# Shaping a nanobody against an AA1-like domain-containing protein

Target, an AA1-like domain-containing protein from Botryosphaeriaceae: MYLPTVLAGFFALSAVAMPLSSLEPRDLKCARPGDCNRLLDFTISTPRGNDGQIKVDFTIWDDNKATNATTTCSASWKAGTDGWPQQYTTCDDDEFEWSFSKFNSATEWHMEAAHGYLDSPNFYVRSFFNGTAVDADFKCETDATGTRECSLKPDRVINLRWYASIA

Starting nanobody: EVQLVESGGGLVQTGDSLRLSCAASGSTDGIDFMAWFRQAPGKQRELVARVISDDTPQYADFAKVRFTISRDTAKQTVYLQMSSLRPEDTAVYYCAVRQGFRYYWGQGTQVTVSS

Here is the predicted structure of the unmutated complex.
């Protein structure tokens, strides 16, 4: 698996430095603008018995004061395959990119995101974010056709925390 | 308008510490953050750490265990304390400030970590 140059440095930090039992720097509550990209309105649908496409749709928001931008992102892939985006793919605004760096199920995954923006009129930055979703974040319903749709619980967002920038 | 002078780079051994300094001079009113970037040969320039106007530090993940950024506001100087240095920390380290909506950069200081 090929990873971006920035991600190579991050493996060393994420694998070793910060286990769940260690002190988390600055509580992961996204206190300042730009600390997180936020996933809003995330939905994913799974067909019965691998008969059809898994479809994902969400809004991503970067509240950085330089940009305060949002976009819609989506993907679909054949159920029963590893067809989810495993490399960066663009959102509707192509300055936003994302992938599932780990995809265990519709409600258990890890996302990488990147956003390029002008941090000032003469300075372009590309910032990187990641985060995890777990079953407890979602409510799921199955319709009469057997299609299972999962969406975020009321007032829940998935936070993708900033971890690096290049410029 | 803003001039930045970096110092403190050099050749060190794995496991050593270094403290980089960057003094801002000239028209320094309105500086709203100061930062360190680094660029290793063949790599993109990456943010190491920054302090914003309320002196809150932020660190890239690779830096947050071994590096500490601090600012002396009276001197308009930012420091980067680097500890437990490794060969992969070899890079040119650049000081940057944002004033208004412009970035200003120093010339860079070389840090070389031998194995």
């Amino acid at each position: 698996m090929y990873l971006p140059t920035v991600l190579a440095g991050f493996f060393a930090l994420s694998a070793v430095a910060m286990p769940l039992s260690s002190l988390e720097p600055r509580d992961l509550k996204c206190a300042r603008p730009g600390d997180c990209n936020r996933l809003l309105d995330f939905t994913i649908s799974t067909p019965r018995g691998n008969d059809g496409q898994i479809k994902v749709d969400f809004t991503i928001w970067d509240d950085n004061k330089a940009t305060n931008a949002t976009t819609t992102c989506s993907a679909s892939w054949k159920a029963g395959t590893d067809g989810w985006p495993q490399q960066y793919t663009t959102c509707d605004d192509d300055e936003f990119e994302w992938s599932f760096s780990k995809f265990n199920s519709a409600t258990e995954w890890h996302m990488e995101a990147a956003h390029g923006y002008l941090d000032s009129p003469n300075f372009y930055v590309r910032s990187f974010f990641n985060g995890t979703a777990v079953d407890a974040d979602f409510k799921c319903e199955t319709d009469a056709t057997g299609t299972r749709e999962c969406s975020l619980k009321p007032d829940r967002v998935i936070n993708l925390r900033w971890y690096a920038s290049i410029a | 308008e803003v001039q930045l002078v970096e110092s403190g780079g050099g050749l060190v051994q794995t496991g050593d510490s270094l403290r980089l300094s960057c003094a801002a001079s000239g028209s320094t009113d309105g500086i709203d953050f100061m930062a360190w970037f680094r660029q290793a040969p063949g790599k993109q320039r990456e943010l190491v750490a920054r302090v914003i106007s309320d002196d809150t530090p932020q660190y890239a993940d690779f830096a947050k265990v071994r590096f500490t950024i601090s600012r002396d506001t009276a001197k308009q100087t930012v420091y980067l304390q680097m500890s437990s240095l490794r060969p992969e920390d070899t890079a040119v380290y650049y000081c940057a400030v944002r004033q208004g909506f412009r970035y200003y950069w120093g010339q860079g200081t070389q840090v070389t970590v031998s194995s």

The site on the target includes the stretches Asp119 to Phe123 and Arg161 to Ala167, along with the oppositely charged loop residues Arg32 and Asp35. Numbering runs sequentially along each chain and follows no antibody scheme.

Each candidate makes substitutions in the incumbent, the best nanobody so far. All structures and binding effects are computed rather than measured, so they may be mistaken.

## 1. Gln58Lys and Arg102His

Gln58 in CDR2 hydrogen-bonds to target Asp35, while Arg102 in CDR3 grazes target Ser120 and Asn122. What do Gln58Lys and Arg102His do together?

They are predicted to diminish binding greatly. No reliable complex emerges, so the new contacts are unknown, and neither substitution can be singled out.

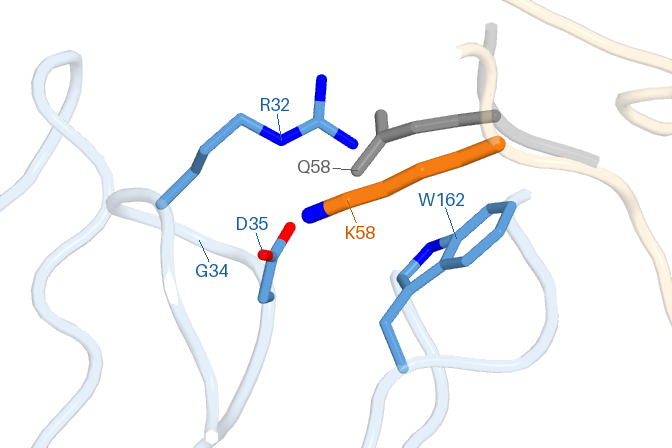
Gln58Lys is laid onto the earlier pose, with the old side chain gray, the new one orange, and target Arg32, Gly34, Asp35 and Trp162 blue. Throughout, dashed lines are the polar contacts of just the one model drawn; the discussion ignores those that don't recur across predictions.

## 2. Phe101Ile

Phe101 in CDR3 rests against target Pro121 and makes a backbone hydrogen bond to target Ser120. How does Phe101Ile fare?

It comes out about level in the prediction, and the incumbent stays. Isoleucine keeps both contacts, suggesting that neither needs an aromatic ring.

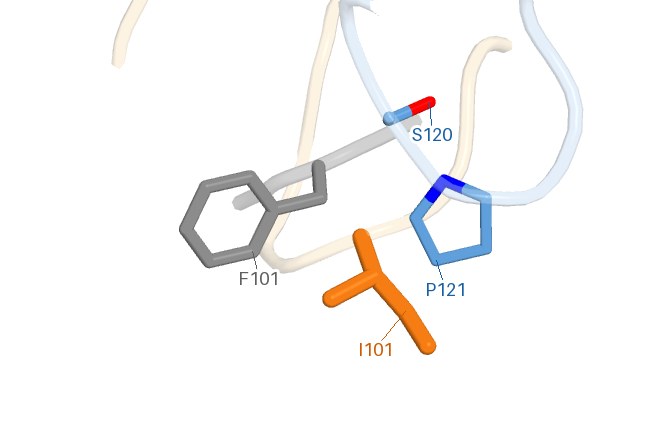
Phe101Ile is shown with target Ser120 and Pro121.

## 3. Phe33Asn and Tyr103Phe

Phe33 in CDR1 brushes target Asp119. Tyr103 in CDR3 hydrogen-bonds to that aspartate and lies against target Asp119, Ser120 and Phe123. What follows from Phe33Asn with Tyr103Phe?

The candidate comes out behind in the prediction, with no dependable placement on the target. Losing the tyrosine hydroxyl is a plausible cause, though position 33 may also matter.

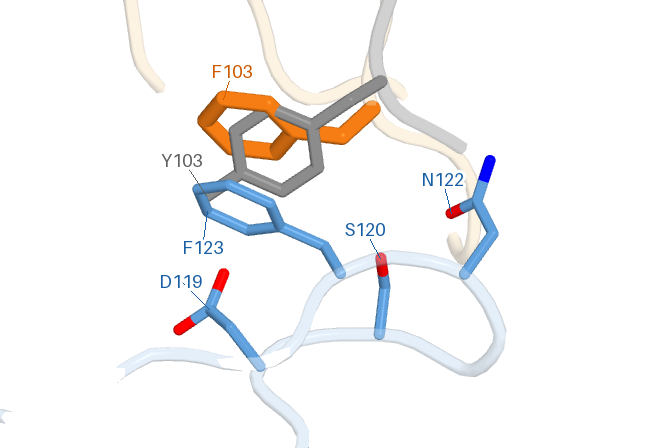
Tyr103Phe is shown with target Asp119, Ser120, Asn122 and Phe123.

## 4. Phe101Tyr and Tyr103Pro

Phe101 meets target Ser120 and Pro121, and Tyr103 spans target Asp119, Ser120 and Phe123. What happens with Phe101Tyr and Tyr103Pro?

Predicted binding diminishes sharply, and the bound arrangement is uncertain. Proline removes the ring and hydroxyl and constrains the backbone, making it the likelier culprit, but this pair cannot establish that.

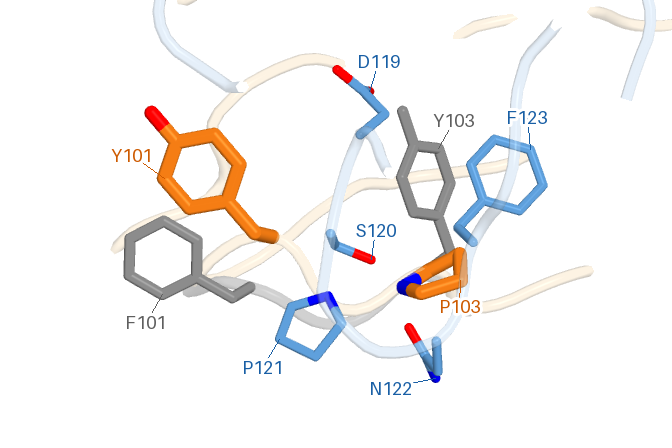
Phe101Tyr and Tyr103Pro are laid onto the earlier pose beside target Asp119 through Phe123.

## 5. Gln58Asn

Gln58 reaches target Asp35 with a hydrogen bond. How does Gln58Asn, which keeps the amide on a shorter side chain, compare?

It comes out far behind in the prediction and yields no trustworthy complex. Reach probably matters here: with one methylene fewer, the amide may fall short of the aspartate.

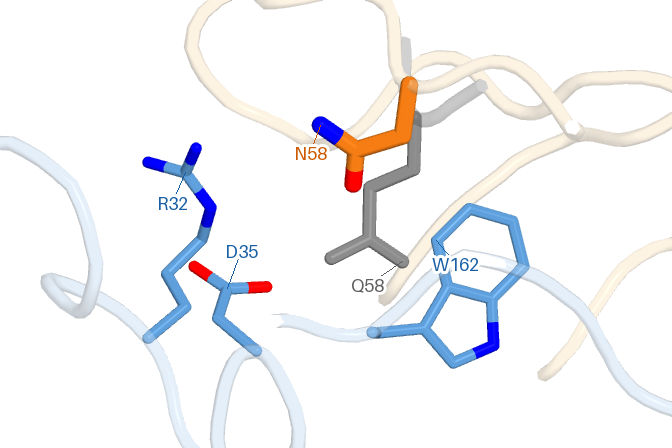
Gln58Asn is shown with target Arg32, Asp35 and Trp162.

## 6. Tyr103Phe

Tyr103 combines packing against target Asp119, Ser120 and Phe123 with a hydrogen bond to the aspartate. What does Tyr103Phe do alone?

It is predicted to diminish binding greatly, leaving no reliable pose. Only the hydroxyl is removed, so its hydrogen bond appears important. Why the loss is milder alongside Phe33Asn remains unexplained.

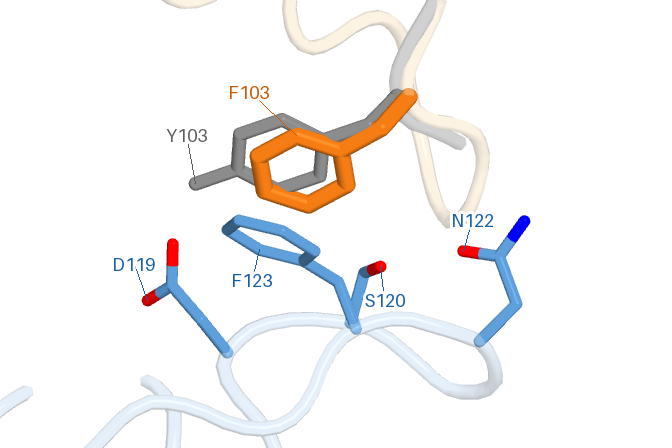
Tyr103Phe is laid onto the earlier pose beside target Asp119, Ser120, Asn122 and Phe123.

## 7. Tyr103Trp

Tyr103 offers a ring to target Phe123 and a hydrogen bond to target Asp119. What is the effect of Tyr103Trp?

The candidate falls far behind in the prediction and cannot be placed with confidence. Tryptophan can also donate a hydrogen bond, but its larger ring and differently positioned donor probably fit this surface poorly.

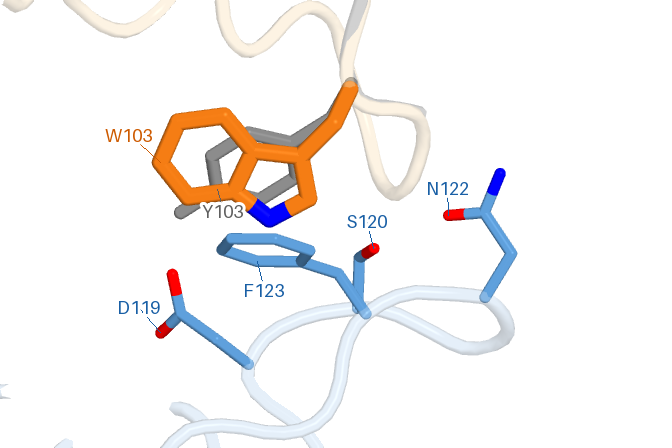
Tyr103Trp is laid onto the earlier pose beside target Asp119, Ser120, Asn122 and Phe123.

## 8. Thr56Leu

Thr56 in CDR2 sits against target Arg32. What does the larger, nonpolar side chain of Thr56Leu bring?

It is predicted to boost binding, and this candidate becomes the incumbent. Leu56 makes a backbone hydrogen bond to target Arg32. Leucine's side chain cannot form such a bond, so it may help by changing how the loop settles.

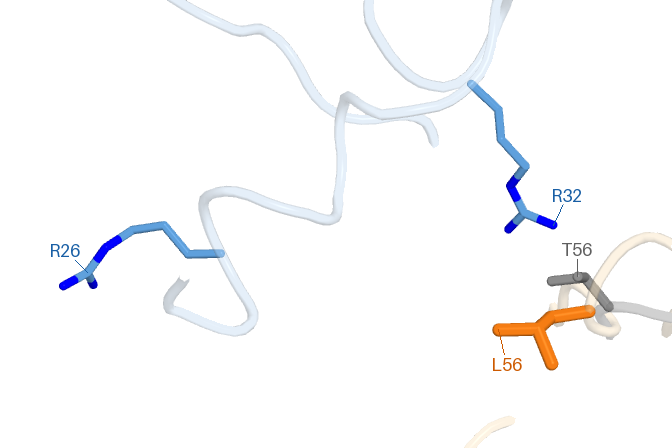
Thr56Leu is shown with target Arg26 and Arg32.

## 9. Gln58Tyr and Tyr59Arg

Gln58 now leans on target Arg32 while bonding to target Asp35, and its CDR2 neighbor Tyr59 skims target Trp162. How do Gln58Tyr and Tyr59Arg fare?

Together they come out far behind in the prediction, without a credible pose. Tyrosine may be too bulky to reproduce glutamine's bond, although the new arginine could contribute.

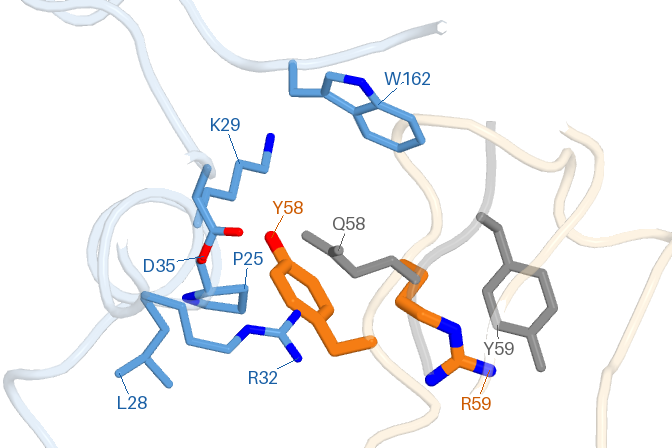
Gln58Tyr and Tyr59Arg are laid onto the earlier pose near target residues including Arg32, Asp35 and Trp162.

## 10. Tyr59Lys and Tyr103Asn

Tyr59 hardly meets target Trp162, whereas Tyr103 bonds to target Asp119 and presses against target Ser120 and Phe123. What follows from Tyr59Lys with Tyr103Asn?

Predicted binding diminishes steeply, and the new contacts cannot be trusted. Asparagine probably lacks the reach and surface to replace tyrosine; the lysine's share is unknown.

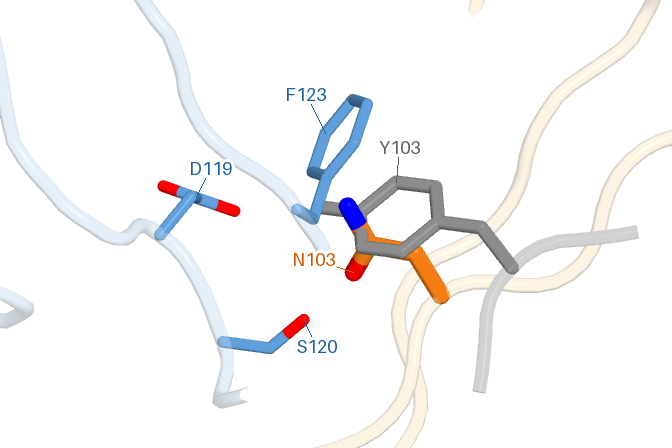
Tyr103Asn is shown with target Asp119, Ser120 and Phe123.

## 11. Phe101Gly and Arg102Trp

In this incumbent, Phe101 only grazes target Ser120 and Pro121, and Arg102 has no consistent partner. What do Phe101Gly and Arg102Trp do?

They are predicted to boost binding greatly, and both enter the incumbent. Trp102 lies against target Pro121 and Asn122, Gly101 remains in light contact, and the nanobody's Tyr103 gains a backbone hydrogen bond to target Asn122. The broad indole plausibly covers this turn while glycine lets CDR3 adjust, but their contributions are not separated.

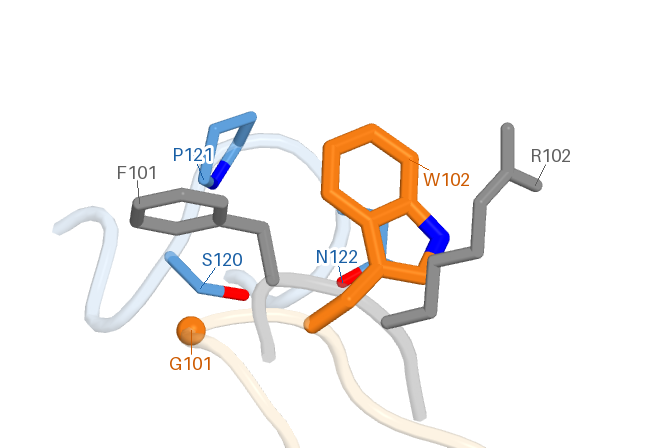
Phe101Gly and Arg102Trp are shown with target Ser120, Pro121 and Asn122.

## 12. Gln58Glu and Trp102Tyr

Gln58 contacts target Arg32 and Asp35, and Trp102 covers target Pro121 and Asn122. How does Gln58Glu with Trp102Tyr compare?

This candidate comes out far behind in the prediction. Glu58 forms a salt bridge with target Arg32 but brings negative charge close to target Asp35, while Tyr102 packs only against target Asn122. The pose shifts, and the nanobody's Asp55 loses its packing with target Arg32. Repulsion and a smaller ring may together outweigh the new bridge.

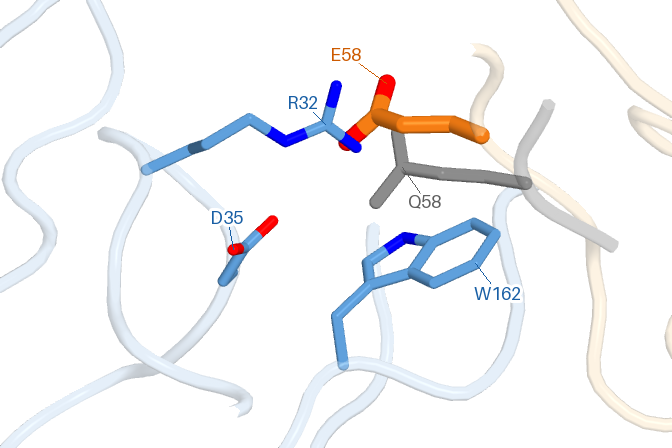
Gln58Glu is shown with target Arg32, Asp35 and Trp162.

## 13. Tyr59Trp and Trp102Arg

Tyr59 brushes target Trp162, while Trp102 rests on target Pro121 and Asn122. What happens with Tyr59Trp and Trp102Arg?

The pair is predicted to diminish binding sharply. In a shifted pose, Trp59 meets target Leu20, the nanobody's Lys64 gains a backbone hydrogen bond to target Arg26, and Arg102 scarcely reaches target Asn122. Lost packing at 102 is a likely cost, though Trp59 may also draw the nanobody out of position.

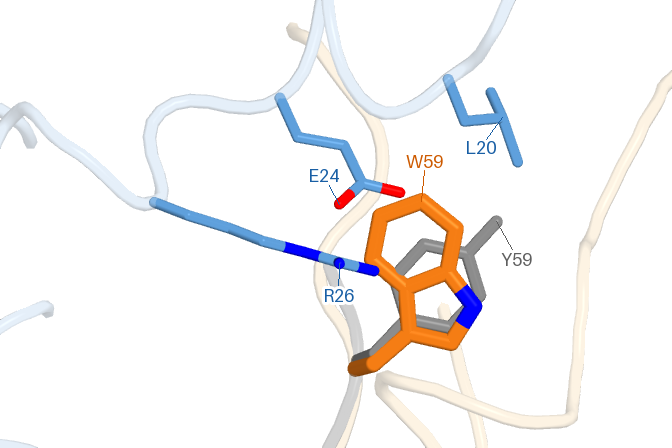
Tyr59Trp is shown with target Leu20, Glu24 and Arg26, with the old nanobody laid onto the new pose.

## 14. Ile52Phe and Arg98Lys

Ile52 in CDR2 has no lasting target contact in this incumbent, and Arg98 in CDR3 forms a salt bridge with target Asp119. What comes of Ile52Phe with Arg98Lys?

The candidate comes out ahead in the prediction and becomes the incumbent. Phe52 packs against target Arg32, while Lys98 keeps the bridge and adds a hydrogen bond to the backbone of target Asp119. Either could explain the gain, as aromatic rings suit arginine's flat surface and lysine preserves the complementary charge.

Elsewhere in the nanobody, Gln58 gains packing with target Trp162, Phe37 loses it with target Ala167, and Asp55 and Leu56 respectively lose their packing and backbone bond with target Arg32.

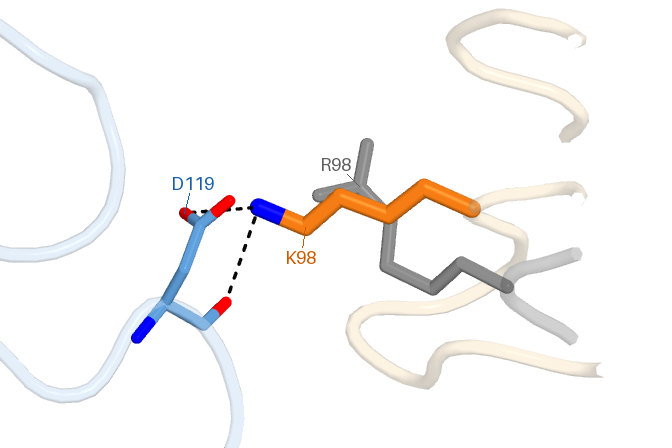
Arg98Lys is shown with target Asp119.

## 15. Gln58Ile and Gly101Lys

Gln58 bonds to target Asp35 and lies against target Trp162, while Gly101 skims target Ser120 and Pro121. How do Gln58Ile and Gly101Lys fare?

They are predicted to diminish binding. Ile58 packs against target Arg32 and Trp162 without glutamine's hydrogen bond, and Lys101 makes a backbone bond to target Ser120. Target Arg32 gains a salt bridge with the nanobody's Asp55 and a backbone bond with its Leu56, but loses its packing with Phe52. The nanobody's Lys98 also loses its bridge to target Asp119. The losses at the two target aspartates may outweigh the gains.

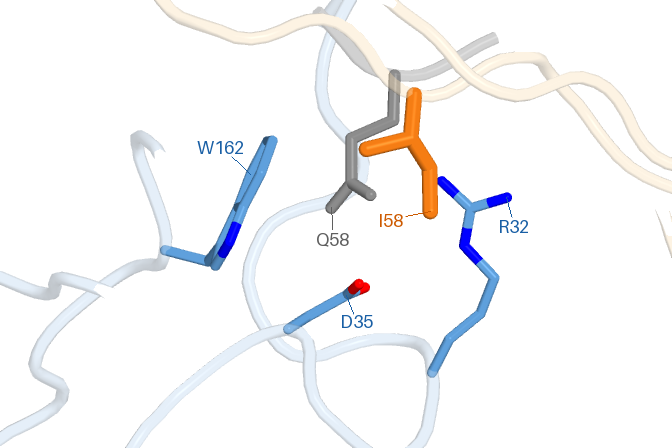
Gln58Ile is shown with target Arg32, Asp35 and Trp162.

## 16. Tyr103Lys

Tyr103 still bonds to target Asp119 and lies across target Asp119, Ser120 and Phe123. What does Tyr103Lys do near this acidic residue?

Predicted binding diminishes greatly. Lys103 packs against target Phe123 and makes a backbone hydrogen bond to target Asn122, but forms no salt bridge. A flexible, positive side chain apparently cannot replace a hydroxyl held in place by a ring.

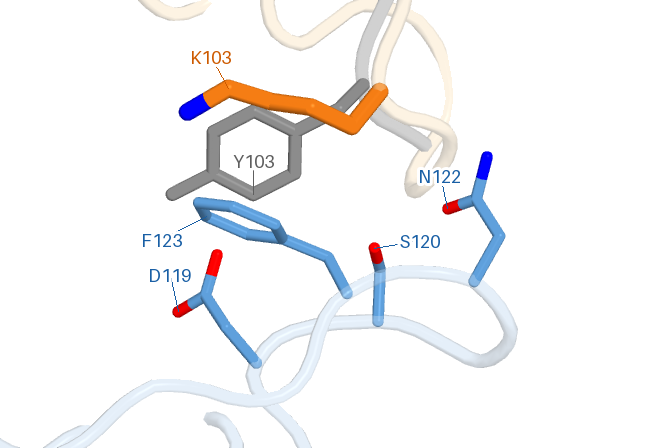
Tyr103Lys is shown with target Asp119, Ser120, Asn122 and Phe123.

## 17. Tyr59Glu

Tyr59 makes only glancing contact with target Trp162. What is the effect of Tyr59Glu?

Predicted binding is essentially unchanged, and the incumbent stays. Glu59 touches the same tryptophan just as lightly, suggesting that this side chain contributes little.

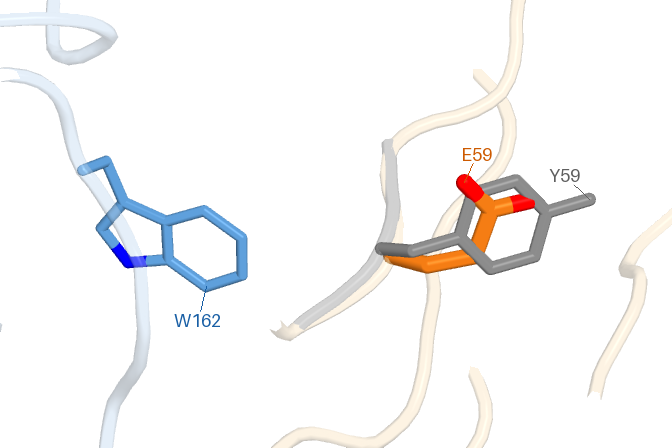
Tyr59Glu is shown with target Trp162.

## What this target wants from a binder

The best design is candidate 14, which carries Ile52Phe, Thr56Leu, Arg98Lys, Phe101Gly and Arg102Trp. It comes out far ahead of the start in the prediction, with a confidently modelled interface.

Final nanobody: EVQLVESGGGLVQTGDSLRLSCAASGSTDGIDFMAWFRQAPGKQRELVARVFSDDLPQYADFAKVRFTISRDTAKQTVYLQMSSLRPEDTAVYYCAVKQGGWYYWGQGTQVTVSS

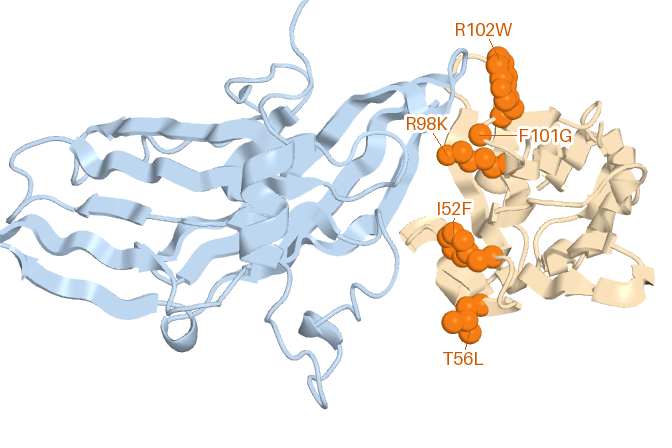
The final complex shows the target in pale blue and the nanobody in pale orange, with side chains that differ from the start as orange spheres.

The predictions favor precisely placed partners for the target's aspartates: Gln58 for target Asp35, and Tyr103 with a positive residue at 98 for target Asp119. They also favor aromatic cover, with Trp102 over target Pro121 and Asn122 and Phe52 against target Arg32, although these arrive paired with Gly101 and Lys98 respectively. Leu56 helps on its own, but its backbone bond does not persist in the final model. Positions 59 and 101 tolerate some change.

The nanobody's framework supplies further modelled contacts, none tested by substitution. Phe37 and Trp105 pack against target Phe123, Gln44 against target Ile166, and Leu47 against target Trp162. The backbones of Arg45, Leu47 and Asp61 pair with those of target Ala167, Ser165 and Tyr163, and Asp61 also forms a salt bridge with target Arg161.

The predictions argue against replacing the nanobody's Gln58 or Tyr103, even with close relatives such as asparagine and phenylalanine. On the weaker evidence of paired substitutions, they also favor keeping tryptophan at 102 and keeping negative charge away from target Asp35.